The target was the polymerase nucleotidyl transferase domain-containing protein.

Target sequence: MKEEVKKILLEIVEKLKREYKPIKIILYDSYAYGNPTEDSDIDLLILKNTNKRRVDRFVQVKRIIYNPNCKIPVSPLVYSPEELEERLRIGDDFIKEIIQKGTILYERASS

Starting nanobody, numbered sequentially along the chain: DVQLQASGGGSVQAGGSLRLSCVASQNINRFILLGWYRQVPGSQRERVALIADGDATYAGSVEGRFTISRDNAKNSIYLQMNNLKPEDSAVYYCRAMGPDDYWGQGTQVTVSS

This is the structural model for those sequences.
């Protein structure tokens, strides 16, 4: 992974830890287990205990991580634990691949 | 392949407490979600509690009375059930999720008036 991308990911994680307080952040697809191209997004699965509508979560995360100097698009996908449980229950292969192959960027410590 | 062994069920009077335990045959750190579910005969299995790392969520009917917890060193998941009501009577199942899905065999909880 290029050093520039590592710096971008670290900044995103720090902003989200501070301002969103997610349970877990997982990097997936091209930047985690694929071959990213110049058109590739940074794809993030964000586990967060929330009752907000999906569109509101997306907007909130995009505002928090906004960086006009970042040339790589960031695509957040926010799931609550209940929603993640339902995806796993129905055997969603997309979600299962993210959990199996994704890179954990952040996880909240159990206490 | 992962095996989950549930225990701790029994009979108790309303207002009483029970603690359920579930021991996994592998490290529970590998699972993204751990949970407890319950089923009354003739009904669908319903979610009681989930734990994701350090965050727990509960069905509204048990919030404030039940507590899910985990002990990674013992590969164990617990459900502390306080102020039990007759409507809490069910078979309780532990579950470990992600990427694959595993269930315990169940433990019977019976709450009498």
């Amino acid at each position: 992974m290029k050093e520039e991308v590592k710096k971008i990911l670290l900044e995103i994680v720090e902003k989200l830890k501070r301002e969103y307080k997610p349970i877990k952040i997982i990097l997936y697809d091209s930047y985690a287990y694929g071959n990213p191209t110049e058109d590739s997004d940074i794809d993030l699965l964000i586990l967060k205990n929330t009752n907000k509508r999906r569109v509101d979560r997306f907007v909130q995360v995009k505002r928090i991580i906004y960086n006009p100097n970042c040339k790589i698009p960031v695509s957040p996908l926010v799931y609550s634990p209940e929603e993640l449980e339902e995806r796993l229950r129905i055997g969603d292969d997309f979600i299962k691949e993210i959990i199996q192959k994704g890179t954990i960027l952040y996880e909240r410590a159990s206490s | 392949d992962v095996q989950l062994q549930a225990s701790g069920g029994g009979s108790v009077q309303a207002g009483g407490s029970l603690r359920l335990s579930c021991v996994a045959s592998q490290n529970i750190n590998r699972f993204i979600l751990l949970g407890w579910y319950r089923q009354v005969p003739g009904s669908q299995r319903e979610r009681v509690a989930l734990i994701a790392d350090g965050d727990a969520t509960y069905a509204g009917s048990v919030e404030g009375r039940f507590t899910i917890s985990r002990d990674n060193a013992k590969n164990s998941i617990y459900l502390q059930m306080n102020n039990l009501k007759p409507e809490d009577s069910a078979v309780y199942y532990c579950r470990a999720m992600g990427p694959d899905d595993y269930w315990g065999q169940g433990t019977q909880v019976t709450v009498s008036s």

All structures and binding effects described here were computed, not measured.

## Step 1: Thr57Asp/Pro99Ser

Thr57Asp/Pro99Ser was predicted to make the nanobody bind far worse than the starting design, which remained the running best. Thr57 in CDR2 had hydrogen-bonded to target Glu82, and Pro99 in CDR3 had rested against target Ile99 and Gln100. The variant could not be placed reliably. Repulsion between the new aspartate and Glu82 or loss of the proline's packing could have been responsible.

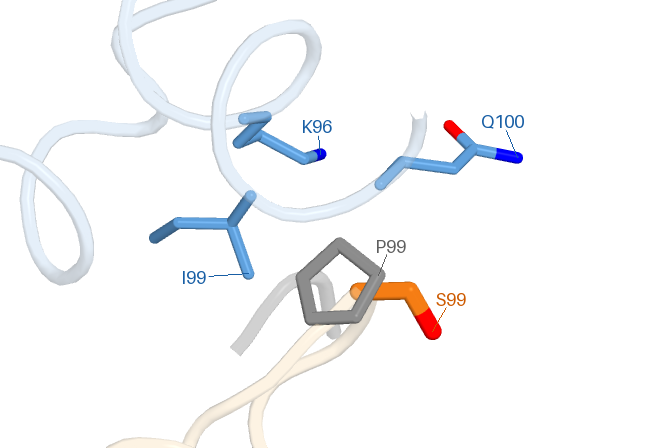
Pro99Ser laid onto the earlier pose, with the old side chain in gray, the new in orange, and target Lys96, Ile99 and Gln100 in blue. Dashes in these pictures mark polar contacts in a single prediction; the text goes by what most predictions agree on, which may be fewer bonds.

## Step 2: Asp55Gln

Asp55Gln left predicted binding about the same and was not kept. In CDR2, Asp55 had touched target Ile23 and formed a salt bridge with target Arg108. Glutamine lay against both and hydrogen-bonded to the arginine, so its added packing may have offset the lost charge pair.

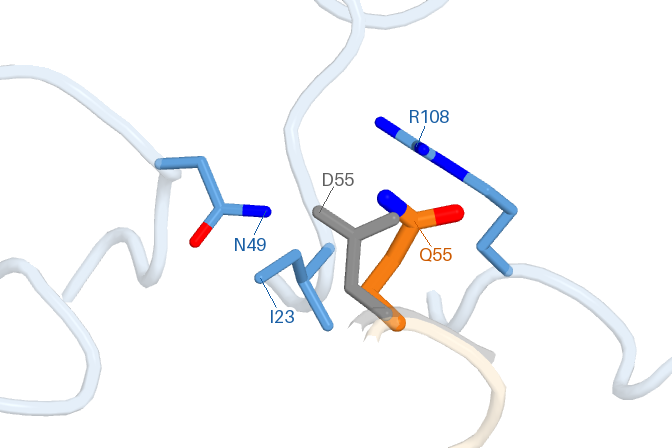
Asp55Gln beside target Ile23, Asn49 and Arg108.

## Step 3: Leu50Ser/Gly54Asn

The predicted effect of Leu50Ser/Gly54Asn on binding was strongly negative, and both CDR2 changes were dropped. Leu50 had covered target Pro81, Glu82 and Glu85, whereas Gly54 only grazed target Ser110. No dependable complex emerged. A small polar serine probably covered the target helix poorly, although the asparagine may also have contributed.

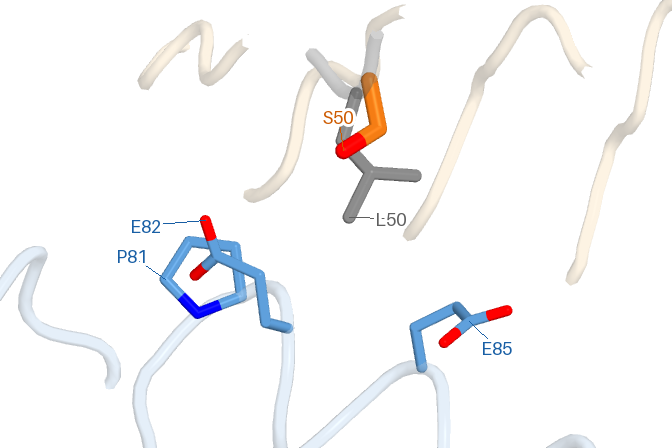
Leu50Ser superimposed on the earlier pose, with target Pro81, Glu82 and Glu85.

## Step 4: Pro99Arg

Pro99Arg made the nanobody bind far worse in the prediction and was discarded. Proline had set its compact ring against target Ile99 and Gln100; with arginine, the binding geometry was uncertain. A long, charged side chain may have suited this patch poorly, or CDR3 may have needed proline's rigidity.

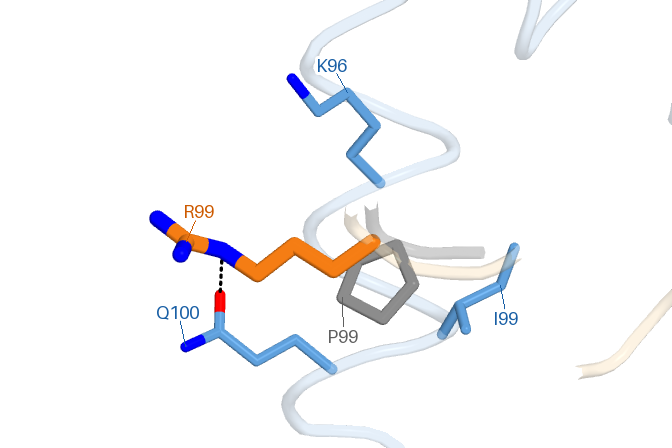
Pro99Arg near target Lys96, Ile99 and Gln100.

## Step 5: Ala56Leu/Arg95Leu

Ala56Leu/Arg95Leu greatly weakened predicted binding and was not retained. Ala56 in CDR2 had scarcely reached target Asn49, but Arg95 in CDR3 had formed a salt bridge with target Glu85. Leucine cannot replace that pairing, a plausible reason why the variant found no clear placement, though added bulk at position 56 could not be excluded.

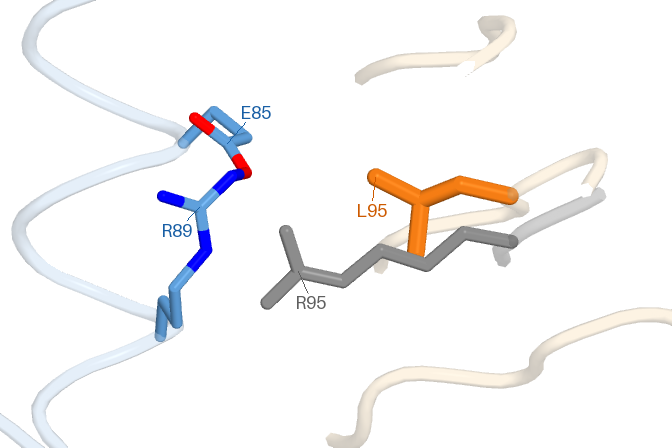
Arg95Leu with target Glu85 and Arg89.

## Step 6: Met97Asn

The computed effect of Met97Asn on binding was strongly negative, so methionine stayed. This CDR3 residue had leaned against target Glu85, and the variant gave no trustworthy contacts for comparison. The shorter, polar asparagine may have lost nonpolar packing or altered the shape of the loop.

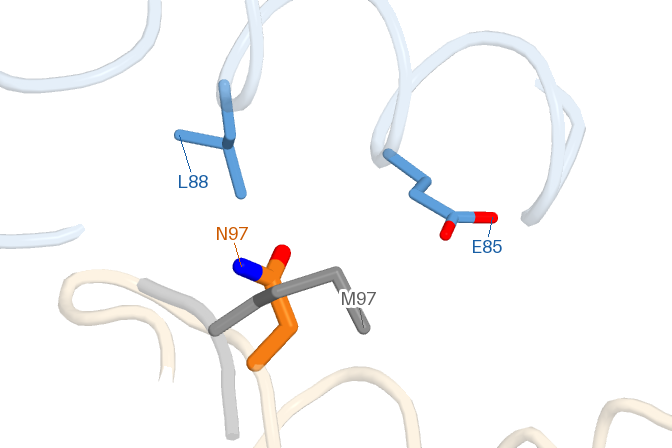
Met97Asn beside target Glu85 and Leu88.

## Step 7: Thr57Val

Thr57Val was predicted to make the nanobody bind better, and the variant became the running best. Valine, similar in shape to threonine but with a methyl in place of the hydroxyl, gave up the hydrogen bond to target Glu82. It still packed against that residue and now also met target Pro81. Nonpolar contact with the proline ring was apparently worth more than a hydrogen bond for which water could compete.

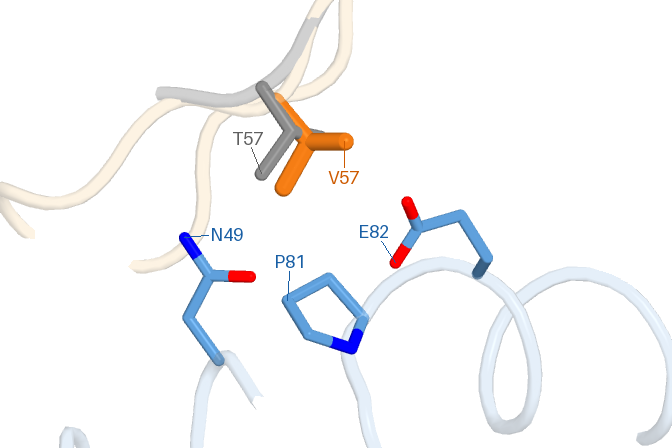
Thr57Val with target Asn49, Pro81 and Glu82.

## Step 8: Arg95Met

Arg95Met sharply weakened predicted binding relative to the new running best and was rejected. Arginine had paired with target Glu85, while the methionine variant had no well-defined position on the target. Because methionine offers much of arginine's length without its charge, length alone seemed insufficient.

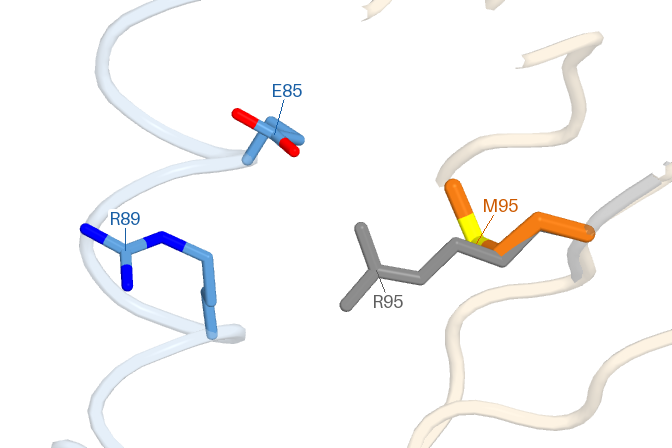
Arg95Met overlaid on the earlier pose, near target Glu85 and Arg89.

## Step 9: Arg95Gln

The modelled effect of Arg95Gln on binding was strongly negative, and arginine was retained. Glutamine can donate hydrogen bonds but cannot reproduce the salt bridge to target Glu85, and no reliable arrangement was found. Together with the methionine result, this suggested that the positive charge mattered.

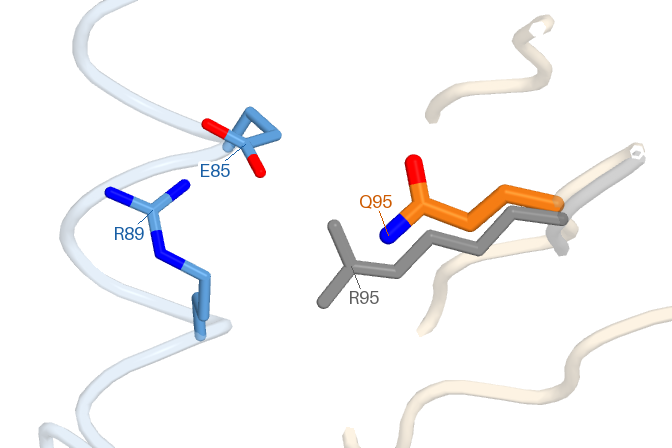
Arg95Gln beside target Glu85 and Arg89.

## Step 10: Asp53Asn

Asp53Asn greatly strengthened predicted binding and joined Thr57Val in the running best. In CDR2, Asp53 had formed a salt bridge with target Lys24 but also lay near the like charge of target Glu107. Asparagine kept the packing against target Ile23 and hydrogen-bonded to target Glu107, Ser110 and the backbone of Arg108. The binder's framework Arg70 also came to rest on Ser110. The neutral amide, able to donate hydrogen bonds, appeared to turn a repelling neighbor into a partner, more than repaying the lost salt bridge.

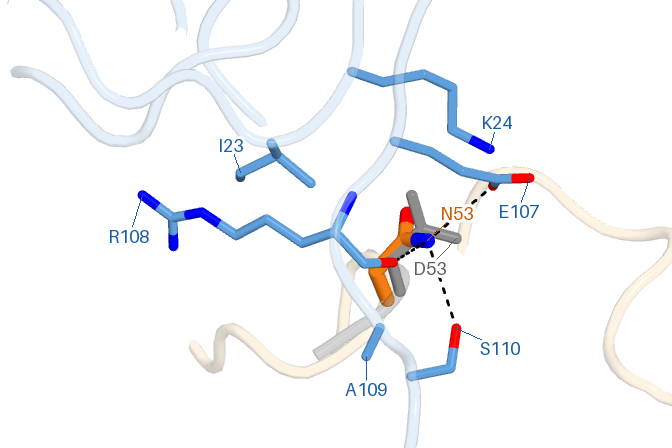
Asp53Asn among target Ile23, Lys24, Glu107, Arg108 and Ser110.

## Step 11: Asp55Asn

Asp55Asn was predicted to make the nanobody bind far worse and was set aside. The salt bridge to target Arg108 became a hydrogen bond, and packing against that arginine disappeared, although contact with target Ile23 remained. Binder Asn53, Val57 and Arg70 also lost their packing against target Ile23, Pro81 and Ser110, respectively. Glutamine had been tolerated here in the starting design, so charge loss alone was an incomplete explanation; asparagine's shorter reach or the altered loop around it may have mattered.

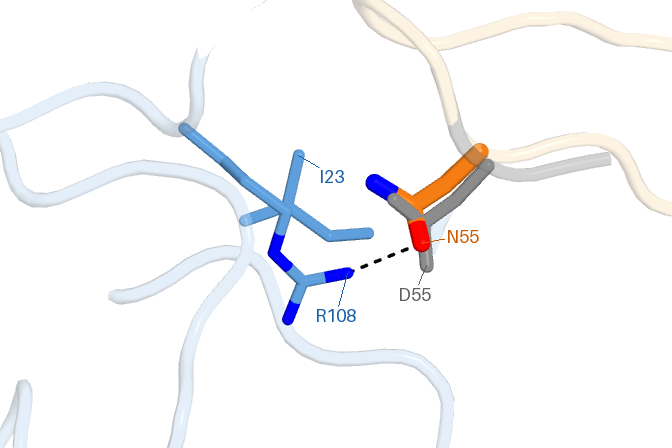
Asp55Asn with target Ile23 and Arg108.

## Step 12: Arg95Tyr/Gly98Trp

The predicted effect of Arg95Tyr/Gly98Trp on binding was strongly negative, and neither CDR3 change was kept. Arg95 had supplied a salt bridge to target Glu85, while Gly98 had only brushed target Leu88 and Ile99. The variant's placement was unresolved. Losing arginine could have sufficed, leaving the role of the bulky tryptophan unknown.

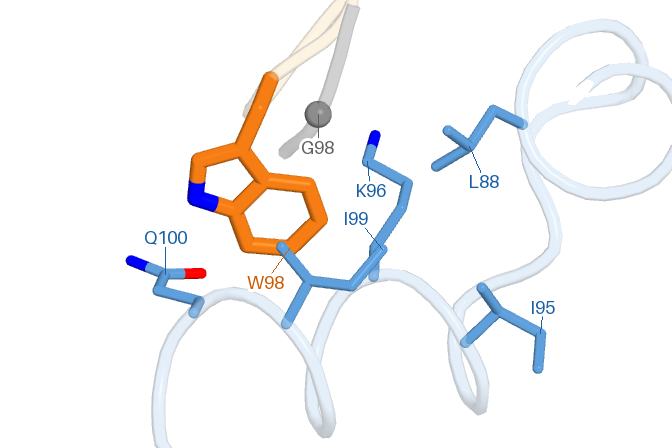
Gly98Trp laid onto the earlier pose, among target Leu88, Ile95, Lys96, Ile99 and Gln100.

## Step 13: Leu50Arg

Leu50Arg made the nanobody bind far worse in the model and was dropped. Leucine had lain across target Pro81, Glu82 and Glu85, and arginine yielded no convincing complex. Although two glutamates might seem to invite a positive charge, this spot apparently favored nonpolar packing, perhaps because binder Arg47 and Arg95 already paired with Glu85.

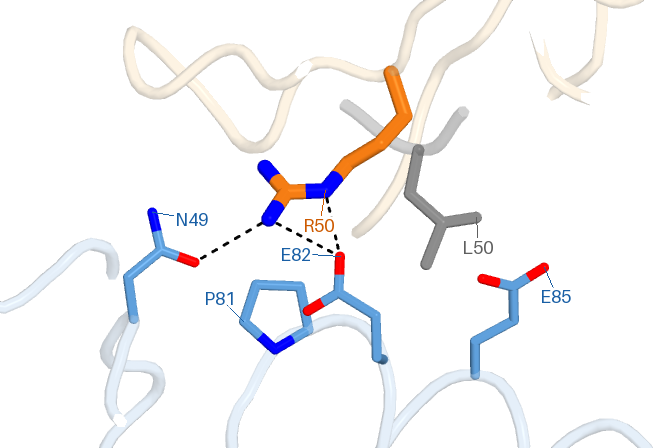
Leu50Arg near target Asn49, Pro81, Glu82 and Glu85.

## Step 14: Leu33Ile

Leu33Ile weakened predicted binding, so leucine stayed in CDR1. Both isomers touched target Pro81, Leu84 and Glu85, but with isoleucine, binder Leu50 lost its packing against target Pro81 and binder Pro99 against target Ile99. Branching closer to the backbone may have shifted how the whole nanobody sat.

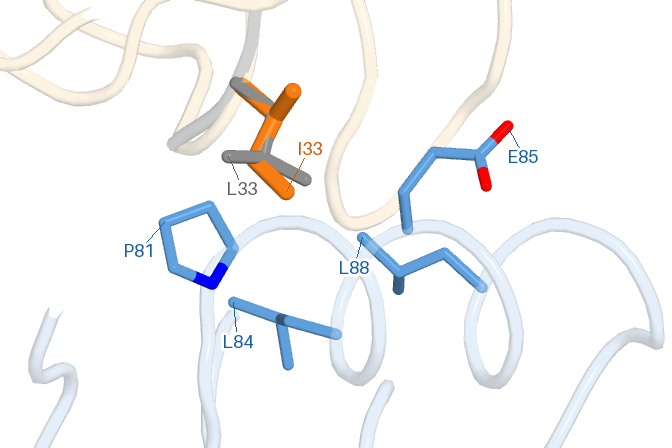
Leu33Ile with target Pro81, Leu84, Glu85 and Leu88.

## Step 15: Gly54Ser/Asp101Ser

The computed effect of Gly54Ser/Asp101Ser on binding was positive, and both changes entered the running best. Where glycine had hardly touched the target, Ser54 hydrogen-bonded to the backbone of target Ala109 and packed against target Ser110. Position 101 in CDR3 made no lasting target contact before or after, and binder Met97 lost its contact with target Glu85. The new CDR2 interactions offered the most visible explanation, but an indirect benefit from Ser101 remained possible.

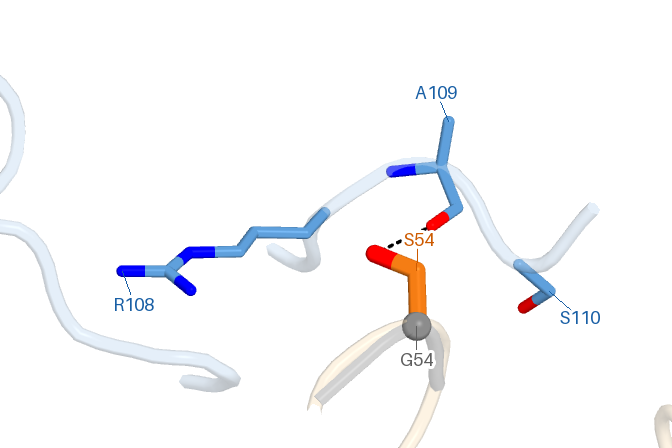
Gly54Ser beside target Arg108, Ala109 and Ser110.

## Step 16: Leu33Ala/Asn53Tyr

Leu33Ala/Asn53Tyr was predicted to make the nanobody bind far worse and was discarded. No secure binding mode was obtained. Alanine probably fell short of target Pro81, Leu84 and Glu85, while the large tyrosine was unlikely to preserve asparagine's hydrogen bonds to target Glu107, Arg108 and Ser110. Their separate costs could not be told apart.

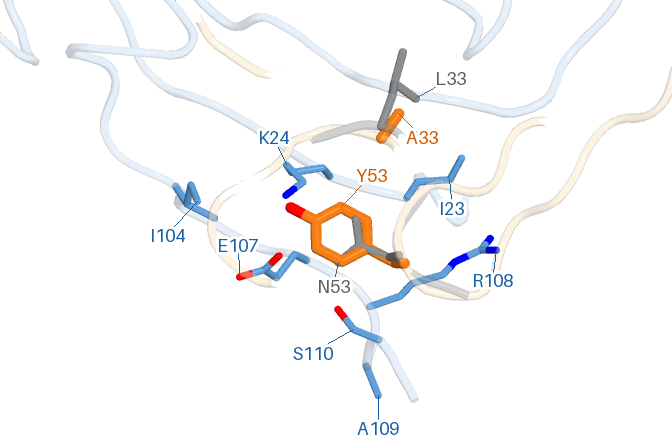
Leu33Ala/Asn53Tyr superimposed on the earlier pose, with target Ile23, Lys24, Glu107, Arg108 and Ser110.

## Step 17: Leu50Arg

Leu50Arg, now in the binder carrying both new serines, greatly weakened predicted binding and was rejected. Leucine's packing against target Pro81, Glu82 and Glu85 again gave way to an uncertain placement, supporting the inference that this site preferred a nonpolar side chain.

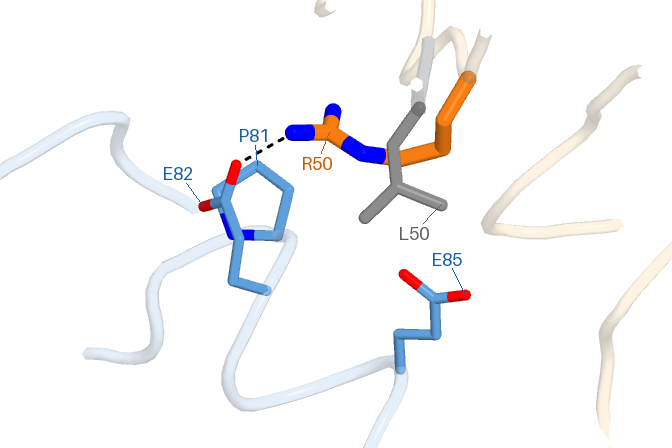
Leu50Arg beside target Pro81, Glu82 and Glu85.

## Step 18: Asn53Arg/Ser54Thr

The predicted effect of Asn53Arg/Ser54Thr on binding was negative, and the running best stood. Arg53 formed a salt bridge with target Glu107 and kept the bond to the backbone of target Arg108, but lost the hydrogen bond to target Ser110 and brought positive charge near target Lys24. Thr54 still touched Ser110 but no longer bonded to the backbone of target Ala109. Binder Ala52, Asp55 and Asn72 gained contacts with target Pro81, Asn49 and Ser110, respectively, yet these apparently did not offset the repulsion and lost hydrogen bonds.

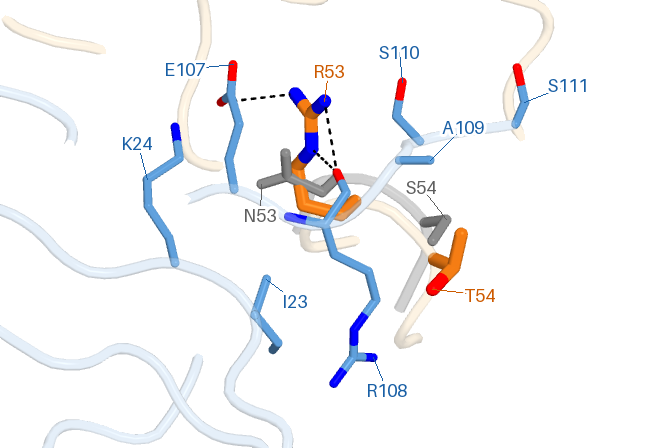
Asn53Arg/Ser54Thr among target Ile23, Lys24, Glu107, Arg108, Ala109 and Ser110.

## Step 19: Asp55Leu/Gly98Val

Asp55Leu/Gly98Val was predicted to make the nanobody bind far worse and was not adopted. The variant could not be positioned with confidence. Leucine could offer target Arg108 neither aspartate's salt bridge nor a side-chain hydrogen bond, and valine may have strained CDR3 where glycine had skimmed target Leu88 and Ile99. Either change could have caused the decline.

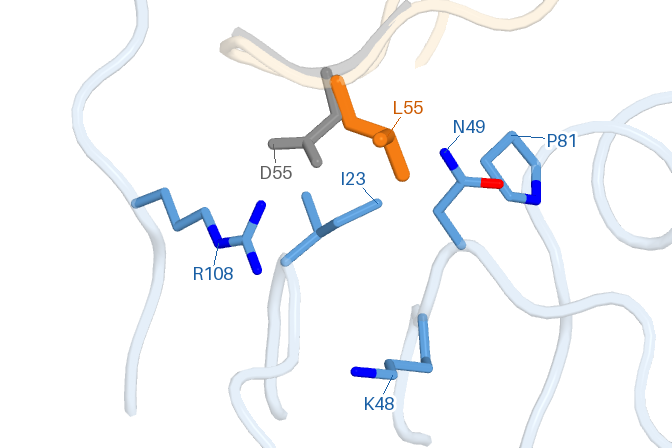
Asp55Leu overlaid on the earlier pose, near target Ile23, Lys48, Asn49, Pro81 and Arg108.

## The resulting design

The best design overall carried Asp53Asn/Gly54Ser/Thr57Val/Asp101Ser. It was predicted to bind far better than the starting nanobody, with a confidently modelled interface.

Final sequence: DVQLQASGGGSVQAGGSLRLSCVASQNINRFILLGWYRQVPGSQRERVALIANSDAVYAGSVEGRFTISRDNAKNSIYLQMNNLKPEDSAVYYCRAMGPDSYWGQGTQVTVSS

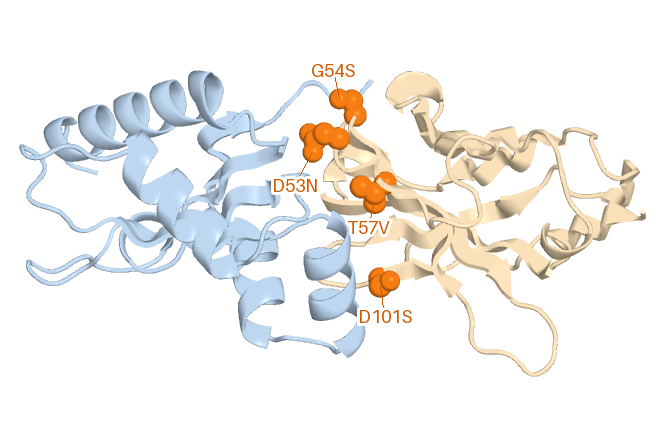
The whole final complex, with the target in pale blue, the binder in pale orange and the side chains that differ from the start as orange spheres.

## What the target wanted from a binder

Along the target helix bearing Pro81, Glu82, Leu84 and Glu85, the predictions favored closely fitting nonpolar side chains on the binder: Leu33, Leu50 and Val57. Target Glu85 also took a hydrogen bond from binder Tyr37 and salt bridges from Arg47 and Arg95. Of these three only Arg95 was varied, and every design lacking it fared far worse. Binder Pro99 and the untested Ile32 covered target Ile99, and methionine was preferred to asparagine at binder position 97.

Around target Ile23, Lys24 and Glu107 to Ser110, the predictions favored compact polar residues in CDR2. Neutral Asn53 suited the space between opposite target charges, and Asp55 paired with target Arg108. Ser54, whose benefit was seen only together with Ser101, reached the target backbone.

The predictions argued against arginine at binder positions 50 and 99, isoleucine at 33, an uncharged residue at 95 and asparagine at 55. They also disfavored a negative charge at 53 and, less certainly, a positive one, since each gained a salt bridge there only by approaching a like charge on the target.